The target is a bacterial protein containing an AraC-like ligand binding domain. The site addressed by this antibody Fv spans several strands, a helix and nearby loops, mixing hydrophobic and charged side chains.

Target sequence: MNKIDFKTFEREALASGHDEALERRWEPNSQQGTHSHPFDAEAVVVQGEMWLTCKGTTRHLLPGDTFTLERGELHEERYGPVGATYWVARRNAVKREQGASTPDEKSVL

Starting antibody: VH: QVQLQESGPGLVKPSQTLSLTCSFSGFSLSSFFFGIGWIRQPSGKGLEWLAHIRWYDFISYNPSLKSRLTISKDTSKNQVSLKITSVTAADTAVYFCAHIVMGDSRLHYWGQGTLVTVSS VL: DIQMTQSTSSLSASVGDRVTITCRASQSIGNYLNWYQQKPGKAVKLLIYYASKLESGVPSRFSGSGSGTDYTLTISSLQQEDFATYFCQQGFTRYYTFGQGTKLEIK

Predicted starting complex, target first:
């Protein structure tokens, strides 16, 4: 599909003020039930397909499509028959907590 | 500061190809979070989105016009071009380019627009 | 594609009035709804994005609300400079569409 690598995405995300960038790979037909994160997220799908549901509305996302999730926003996800990969840039929670939180925290679960 | 400026031919004859260029500064099309789109507005009418392009040639075209549209970029010149083939009087409009924030698809900054008239 | 309808094409009001402009989508668009102001001789200006977020530098008298298929732009106290045409736009799909516009005329 695209020949770009994650390092380019990460560099751009950090230069634009995000605190971290991650590559997320999801298994075929996997699902993530309703949840939220304490960070803002902006992401681009780079492989496969997914369905993202926020506020009762579901988007079908293909490679090149982007999505944004605000901190605390409830959402759920479903991944297609070949799974999906997205690259996500995160911005941490409120300003006074900025020095205490780390961008690598993945255990929001 | 983001700036965008359209340039075009002013006048084009029916059946010819309309070529437009958007020159921009203040951001990079290497960003995954930004794009450049084209929008047109016939006199006294509403706005019609035509196409947008972003990093690594992720492109979307208005489905009703897709067969006639080609969008491309030249990152070395900070330019995005749009071509519309087989023009008719219905393609007479002011053409705008705009900076897009892709997360929520807002058209954040717009050029001033350039008028293109299709007339024999 | 997703049709965006602004049922009022022209609206007259006086300075100081509260004005409401509506926009309806042909399907739910998940708050992917943006509002623009167009004045003759000026660049088109973003006012509100993601249904309710105020763009930097836009006066606080502008606000957006709504969800699902029904969205509203509100001007809480109309000013002389608010004479313009207002458009909504959905960005829910990669195929953006606009409402046909509402021209706000100040009496």
């Amino acid at each position: 599909m695209n020949k770009i690598d994650f390092k380019t995405f990460e560099r751009e995300a950090l230069a634009s003020g995000h605190d971290e960038a991650l590559e997320r790979r999801w298994e075929p037909n996997s699902q993530q039930g309703t949840h939220s994160h304490p960070f803002d997220a902006e992401a681009v799908v780079v492989q496969g397909e997914m369905w993202l549901t926020c506020k009762g509305t579901t988007r079908h996302l293909l490679p090149g499509d982007t999505f944004t999730l605000e901190r605390g926003e409830l959402h759920e996800e479903r991944y297609g028959p070949v799974g999906a990969t997205y690259w996500v840039a995160r911005r941490n929670a409120v300003k006074r907590e900025q020095g205490a939180s780390t961008p690598d925290e993945k255990s929001v679960l | 500061q983001v700036q965008l400026q359209e340039s075009g031919p002013g006048l084009v004859k029916p059946s010819q190809t309309l070529s437009l260029t958007c020159s921009f500064s203040g951001f990079s099309l290497s960003s995954f979070f930004f794009g450049i789109g084209w929008i047109r507005q016939p006199s006294g009418k509403g706005l019609e989105w035509l196409a947008h392009i972003r990093w690594y040639d992720f492109i979307s075209y208005n489905p009703s016009l897709k067969s006639r549209l080609t969008i491309s970029k030249d990152t070395s010149k900070n330019q995005v071009s749009l071509k519309i083939t087989s023009v008719t009087a219905a393609d007479t409009a002011v053409y705008f380019c705009a900076h897009i924030v892709m997360g929520d698809s807002r058209l954040h900054y717009w050029g001033q627009g350039t008028l293109v008239t299709v007339s024999s | 594609d997703i049709q965006m309808t602004q049922s009022t094409s022209s609206l007259s009001a006086s300075v100081g009035d509260r004005v409401t402009i509506t926009c309806r989508a042909s399907q739910s668009i998940g708050n992917y709804l943006n509002w623009y102001q167009q004045k003759p001789g000026k660049a088109v200006k973003l006012l509100i994005y993601y249904a309710s977020k105020l763009e930097s530098g836009v006066p606080s008298r502008f606000s957006g609300s709504g969800s699902g298929t029904d969205y509203t732009l509100t001007i809480s106290s109309l000013q002389q400079e608010d004479f313009a045409t207002y458009f909504c736009q959905q960005g829910f799909t990669r195929y953006y569409t606009f409402g046909q516009g509402t021209k706000l005329e100040i009496k």

Every structure and every effect on binding here comes from a computational model, not from measurement. Numbering is sequential along each chain. Each design is compared with the baseline, the best so far, which is initially the starting antibody.

## Design 1

What follows from changing heavy-chain phenylalanine 33 to tyrosine, heavy-chain phenylalanine 34 to histidine and light-chain arginine 94 to isoleucine?

Prediction: The modelled interaction gets much weaker. In the baseline, Phe33 of CDR-H1 nestles among target residues including Phe9, Ala13 and His18, while Phe34 makes no steady contact. Arg94 of CDR-L3 lies against target Leu62 and forms a salt bridge with Asp65, which isoleucine cannot do. The variant cannot be placed reliably, so the cause is uncertain.

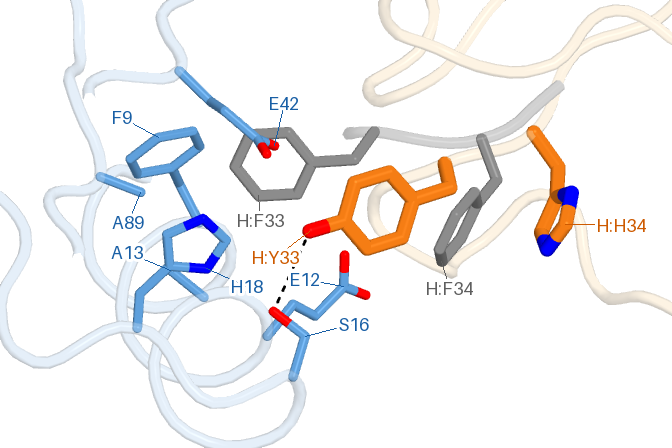
Heavy-chain phenylalanine 33 to tyrosine and phenylalanine 34 to histidine, with old side chains gray, new ones orange, and target residues such as Phe9 and His18 blue. Each close-up shows one of several predicted models, with close polar atoms joined by dashes; only those that persist from model to model count as bonds in the text.

## Design 2

How does the antibody fare with heavy-chain phenylalanine 33 to histidine, heavy-chain glycine 103 to threonine and light-chain tyrosine 32 to phenylalanine?

Prediction: Predicted affinity rises, and this becomes the baseline. His33 trades broad packing for a hydrogen bond to target Glu42. Thr103 in CDR-H3, where glycine only grazed the surface, also bonds to Glu42 and rests on target Thr68. Light-chain Phe32 stays against target Arg59 without tyrosine's hydrogen bond. Supplying donors to the Glu42 carboxylate may outweigh the losses.

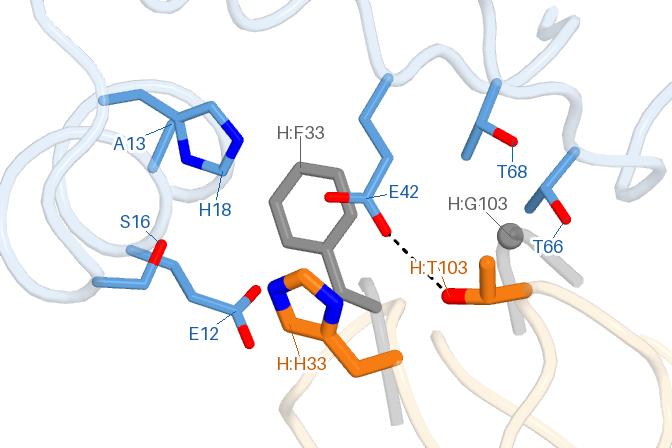
Heavy-chain phenylalanine 33 to histidine and glycine 103 to threonine, with target Glu42 and Thr68.

## Design 3

What about heavy-chain arginine 54 to valine, with light-chain phenylalanine 92 to glutamine and arginine 94 to valine?

Prediction: This is expected to be a far weaker binder. Both baseline arginines pair with target Asp65, and Phe92 covers target Thr57 and Arg59. Removing those charges and the ring may be responsible, though no dependable structure emerges.

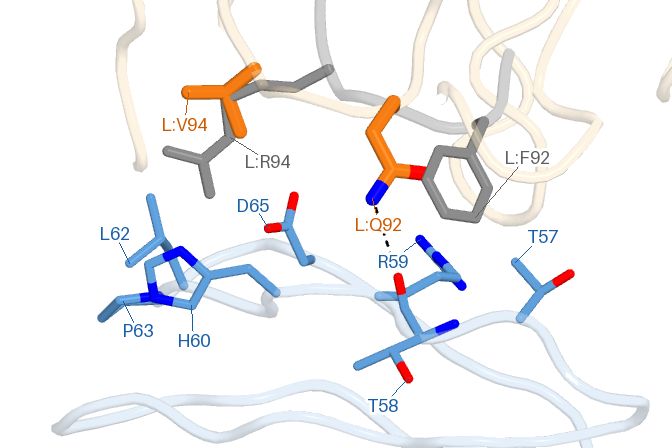
Light-chain phenylalanine 92 to glutamine and arginine 94 to valine, with target Arg59 and Asp65.

## Design 4

What happens when heavy-chain serine 30 to arginine, arginine 54 to tryptophan and threonine 103 to glutamate join light-chain arginine 94 to lysine?

Prediction: Predicted affinity falls sharply, and the binding geometry is unresolved. Ser30 only brushes target Glu12 in the baseline, but the other edits disturb partners of target Asp65 and Glu42. Lysine keeps its charge, whereas tryptophan has none, and Glu103 could repel Glu42.

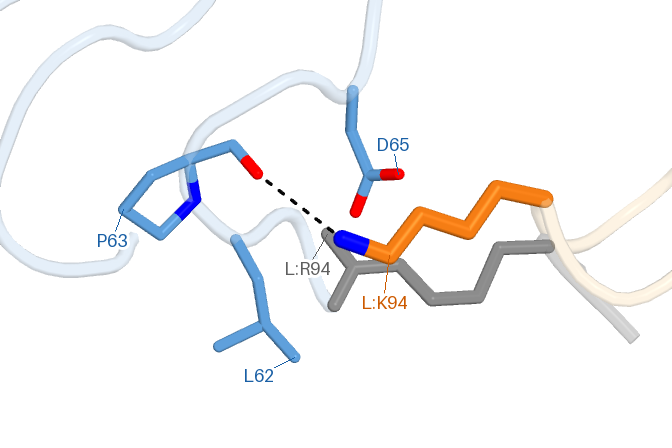
Light-chain arginine 94 to lysine, with target Leu62 and Asp65.

## Design 5

What is the effect of heavy-chain phenylalanine 32 to tyrosine, tyrosine 56 to glutamine and phenylalanine 58 to asparagine, plus light-chain arginine 94 to alanine?

Prediction: The modelled interaction gets weaker. Tyr32 still touches target Phe9 and gains a hydrogen bond to Glu42, but loses a backbone bond to Glu12. In CDR-H2, Gln56 lets go of the target's N-terminal segment, and Asn58 retains target Pro63 and Gly64 but not Ile4. Ala94 gives up the Asp65 salt bridge. Together, the losses seem to exceed the gains.

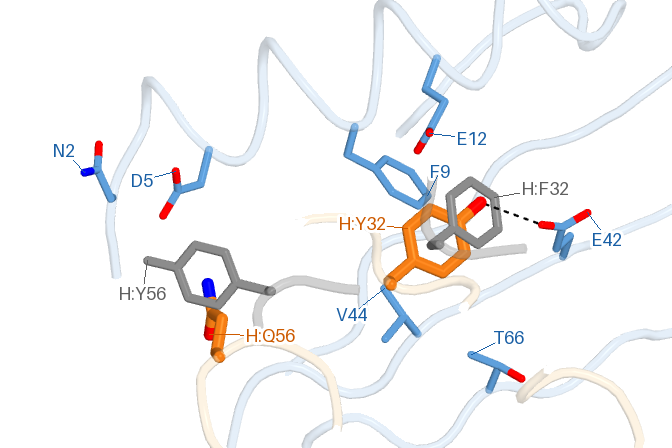
Heavy-chain phenylalanine 32 to tyrosine and tyrosine 56 to glutamine, with target Asn2, Phe9 and Glu42.

## Design 6

Where do heavy-chain histidine 33 to phenylalanine, tyrosine 56 to asparagine and isoleucine 59 to threonine lead, alongside light-chain phenylalanine 32 to asparagine?

Prediction: A much weaker binder is expected. The edits remove His33's bond to target Glu42, Tyr56's ring beside target Asn2 to Ile4, and the light-chain ring on target Arg59. Ile59 has no steady contact to lose. Without a trustworthy model of the complex, these effects remain tentative explanations.

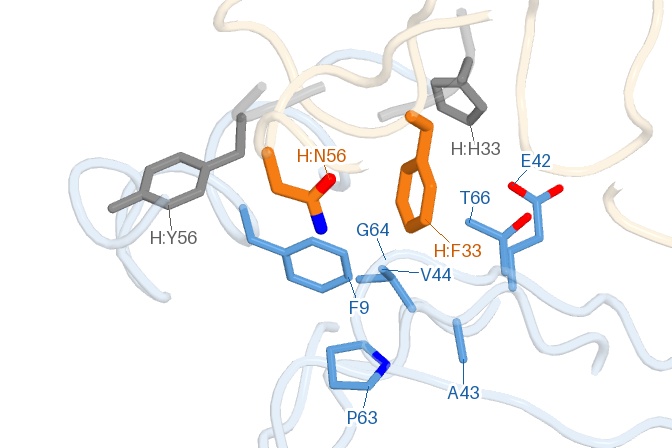
Heavy-chain tyrosine 56 to asparagine and histidine 33 to phenylalanine, with target Phe9, Glu42 and Pro63.

## Design 7

How do heavy-chain serine 30 to lysine, tyrosine 56 to histidine and aspartate 57 to methionine affect binding?

Prediction: Predicted affinity falls steeply. His56 still meets target Lys3 and Ile4, but loses Asn2 and the hydrogen bond to Ile4's backbone. Positions 30 and 57 remain at the fringe. These modest changes do not explain so large a drop.

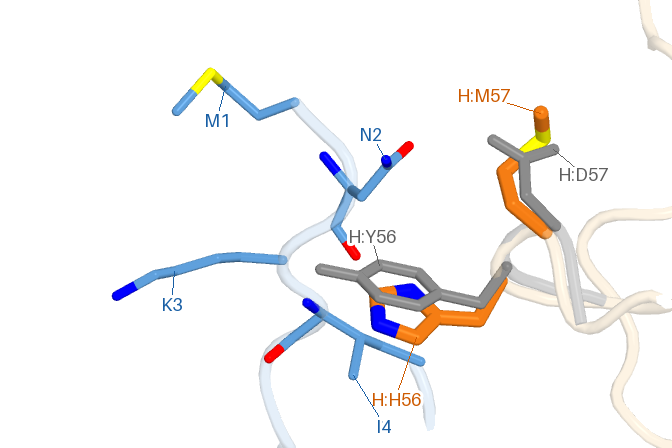
Heavy-chain tyrosine 56 to histidine and aspartate 57 to methionine, with target Met1 to Ile4.

## Design 8

What comes of heavy-chain arginine 54 to aspartate and tyrosine 56 to asparagine, with light-chain phenylalanine 32 to tryptophan?

Prediction: The modelled interaction gets far weaker, with no reliable placement. Asp54 would put a negative charge where arginine pairs with target Asp65. Asn56 may also lose the N-terminal packing, and Trp32 may crowd target Arg59.

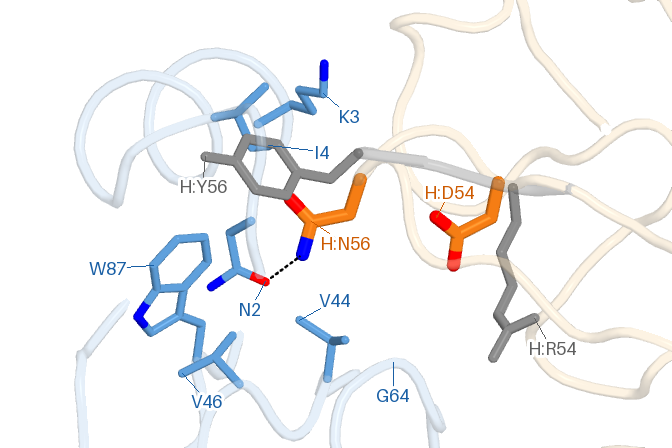
Heavy-chain tyrosine 56 to asparagine and arginine 54 to aspartate, with target Ile4 and Gly64.

## Design 9

What about heavy-chain serine 30 to asparagine, histidine 33 to phenylalanine and methionine 102 to threonine, plus light-chain phenylalanine 92 to leucine?

Prediction: This is expected to be a stronger binder, and all its edits carry forward. Phe33 exchanges histidine's hydrogen bond for packing against target Phe9, Glu42, Ala43 and Thr66. Thr102 bonds to Thr66 through its side chain, where methionine used its backbone, and neighbouring Thr103 gains a backbone bond there. Leu92 preserves the contacts with target Thr57 and Arg59, while Asn30 stays peripheral. A closer fit along the Thr66 strand plausibly helps. The same Phe33 edit appears in Design 6, so accompanying edits matter.

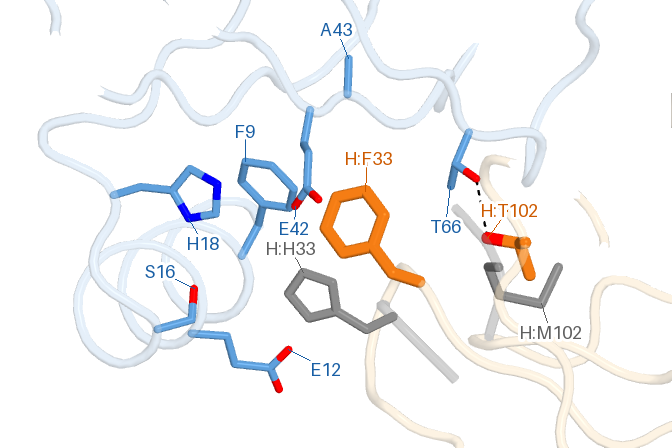
Heavy-chain histidine 33 to phenylalanine and methionine 102 to threonine, with target Phe9, Glu42 and Thr66.

## Design 10

What follows from heavy-chain phenylalanine 33 to asparagine and tyrosine 56 to glutamate?

Prediction: Predicted affinity falls a long way. Asn33 bonds to target Glu42 but surrenders the ring's packing, and Glu56 keeps target Ile4 while losing Asn2. A small polar group may be a poor substitute for the ring at 33, although the new charge at 56 could also contribute.

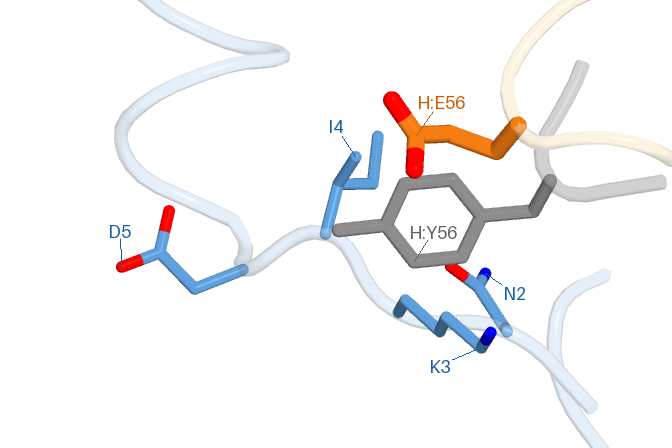
Heavy-chain tyrosine 56 to glutamate, with target Asn2 to Asp5.

## Design 11

How does the antibody fare with heavy-chain tyrosine 56 to glycine and valine 101 to arginine?

Prediction: The modelled interaction gets stronger, giving a new baseline. Gly56 abandons target Asn2 and Ile4 and merely skims Met1. Arg101 forms a salt bridge with target Glu42, where valine had no steady contact, and heavy-chain Trp55 regains contact with target Trp87. The charge pair is an attractive explanation, but neither edit is tested alone. Tyr56 is evidently dispensable here, despite the earlier losses when it was replaced.

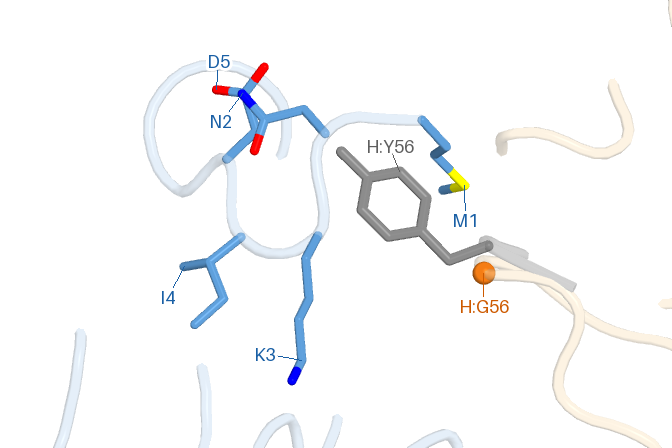
Heavy-chain tyrosine 56 to glycine, with target Met1 to Asp5.

## Design 12

What is the effect of heavy-chain isoleucine 36 to valine and arginine 54 to serine?

Prediction: Predicted affinity is about unchanged, and the baseline stays. Position 36 has no steady target contact either way. Ser54 loses the salt bridge to target Asp65, perhaps tolerably because light-chain Arg94 also pairs with it.

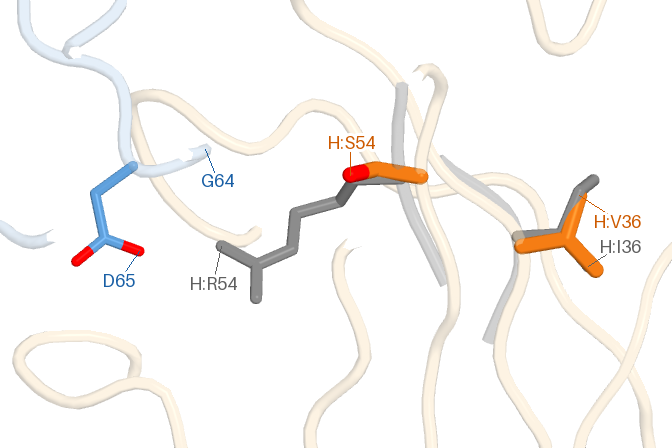
Heavy-chain arginine 54 to serine and isoleucine 36 to valine, with target Gly64 and Asp65.

## Design 13

What happens with heavy-chain leucine 29 to serine, glycine 35 to alanine and arginine 54 to alanine?

Prediction: The modelled interaction holds roughly level, and the edits are not kept. Positions 29 and 35 engage the target neither before nor after. Arg54's salt bridge again disappears at little apparent cost, suggesting that this baseline does not depend on it.

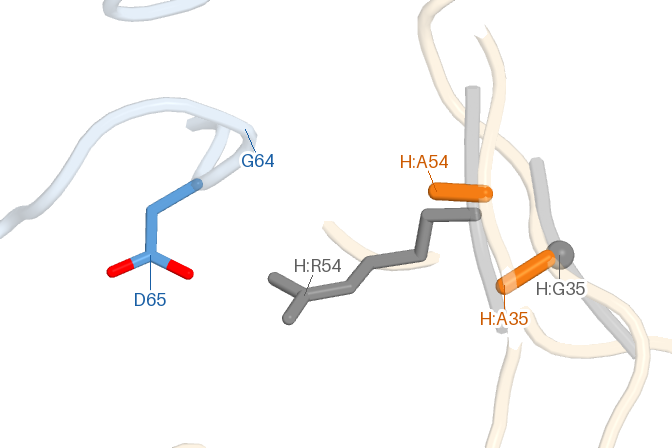
Heavy-chain arginine 54 to alanine and glycine 35 to alanine, with target Gly64 and Asp65.

## Design 14

Where do heavy-chain glycine 56 to lysine and aspartate 104 to glycine lead?

Prediction: The result is expected to be a weaker binder. Lys56 gains a salt bridge to target Asp5, and heavy-chain Thr103 a hydrogen bond to Glu42, while position 104 has no steady contact in either form. The contacts do not explain the decline; moving glycines may alter loop shape.

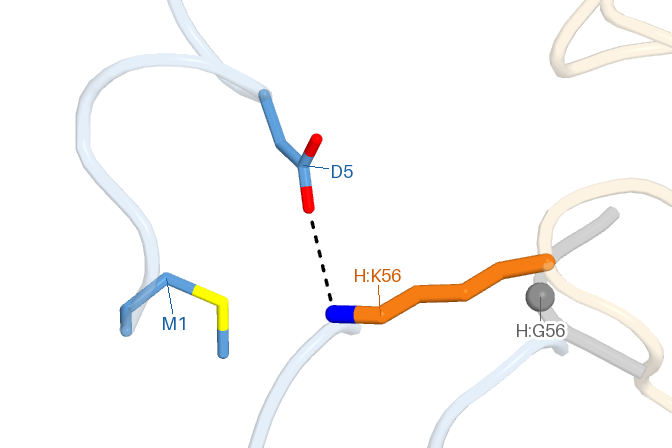
Heavy-chain glycine 56 to lysine, with target Met1 and Asp5.

## Design 15

What comes of light-chain glycine 30 to arginine and leucine 92 to arginine?

Prediction: Predicted affinity falls greatly. In the baseline, Gly30 sits lightly by target Lys55 and Thr57, and Leu92 rests on Thr57 and Arg59. Bulky positive groups could be crowded or repelled here, though the variant yields no convincing complex.

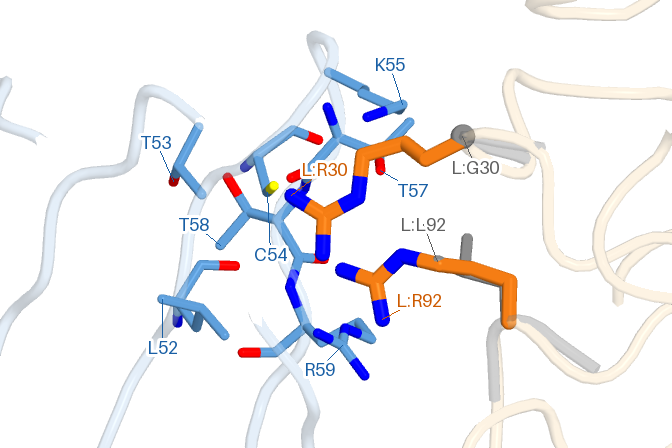
Light-chain leucine 92 to arginine and glycine 30 to arginine, laid onto the baseline's pose, with target Lys55, Thr57 and Arg59.

## What the predictions favor

Design 11 is the best overall and is expected to be a far stronger binder than the start. It carries heavy-chain Asn30, Gly56, Arg101, Thr102 and Thr103, and light-chain Phe32 and Leu92, with heavy-chain Phe33 restored.

Final antibody: VH: QVQLQESGPGLVKPSQTLSLTCSFSGFSLNSFFFGIGWIRQPSGKGLEWLAHIRWGDFISYNPSLKSRLTISKDTSKNQVSLKITSVTAADTAVYFCAHIRTTDSRLHYWGQGTLVTVSS VL: DIQMTQSTSSLSASVGDRVTITCRASQSIGNFLNWYQQKPGKAVKLLIYYASKLESGVPSRFSGSGSGTDYTLTISSLQQEDFATYFCQQGLTRYYTFGQGTKLEIK

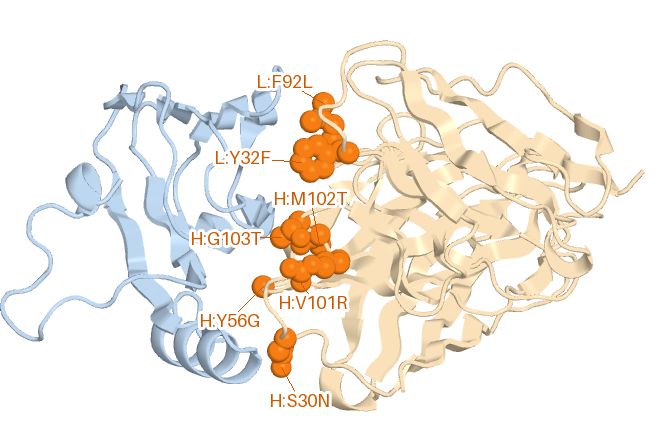
The final complex, with the target pale blue, the antibody pale orange and side chains that differ from the start as orange spheres.

The predictions favor heavy-chain aromatics over the target's hydrophobic surface: Phe32 and Phe33 around target Phe9, Trp55 against Val44, Val46 and Trp87, and Phe58 on Pro63. In CDR-H3, they favor a positive Arg101 opposite target Glu42, with threonines at 102 and 103 hydrogen bonding to target Thr66.

On the light chain, they favor nonpolar Phe32 and Leu92 against target Arg59, with Lys53 pairing with target Glu70 and Arg94 with Asp65. Every design replacing Arg94 has lower predicted affinity, whereas heavy-chain positions 54 and 56 can be small in the final setting.

They disfavor arginines facing target Lys55 and Arg59, acidic groups facing Glu42 or Asp65, and asparagine in place of the ring at heavy-chain position 33. Because the edits always come in groups, each preference is an inference from combinations.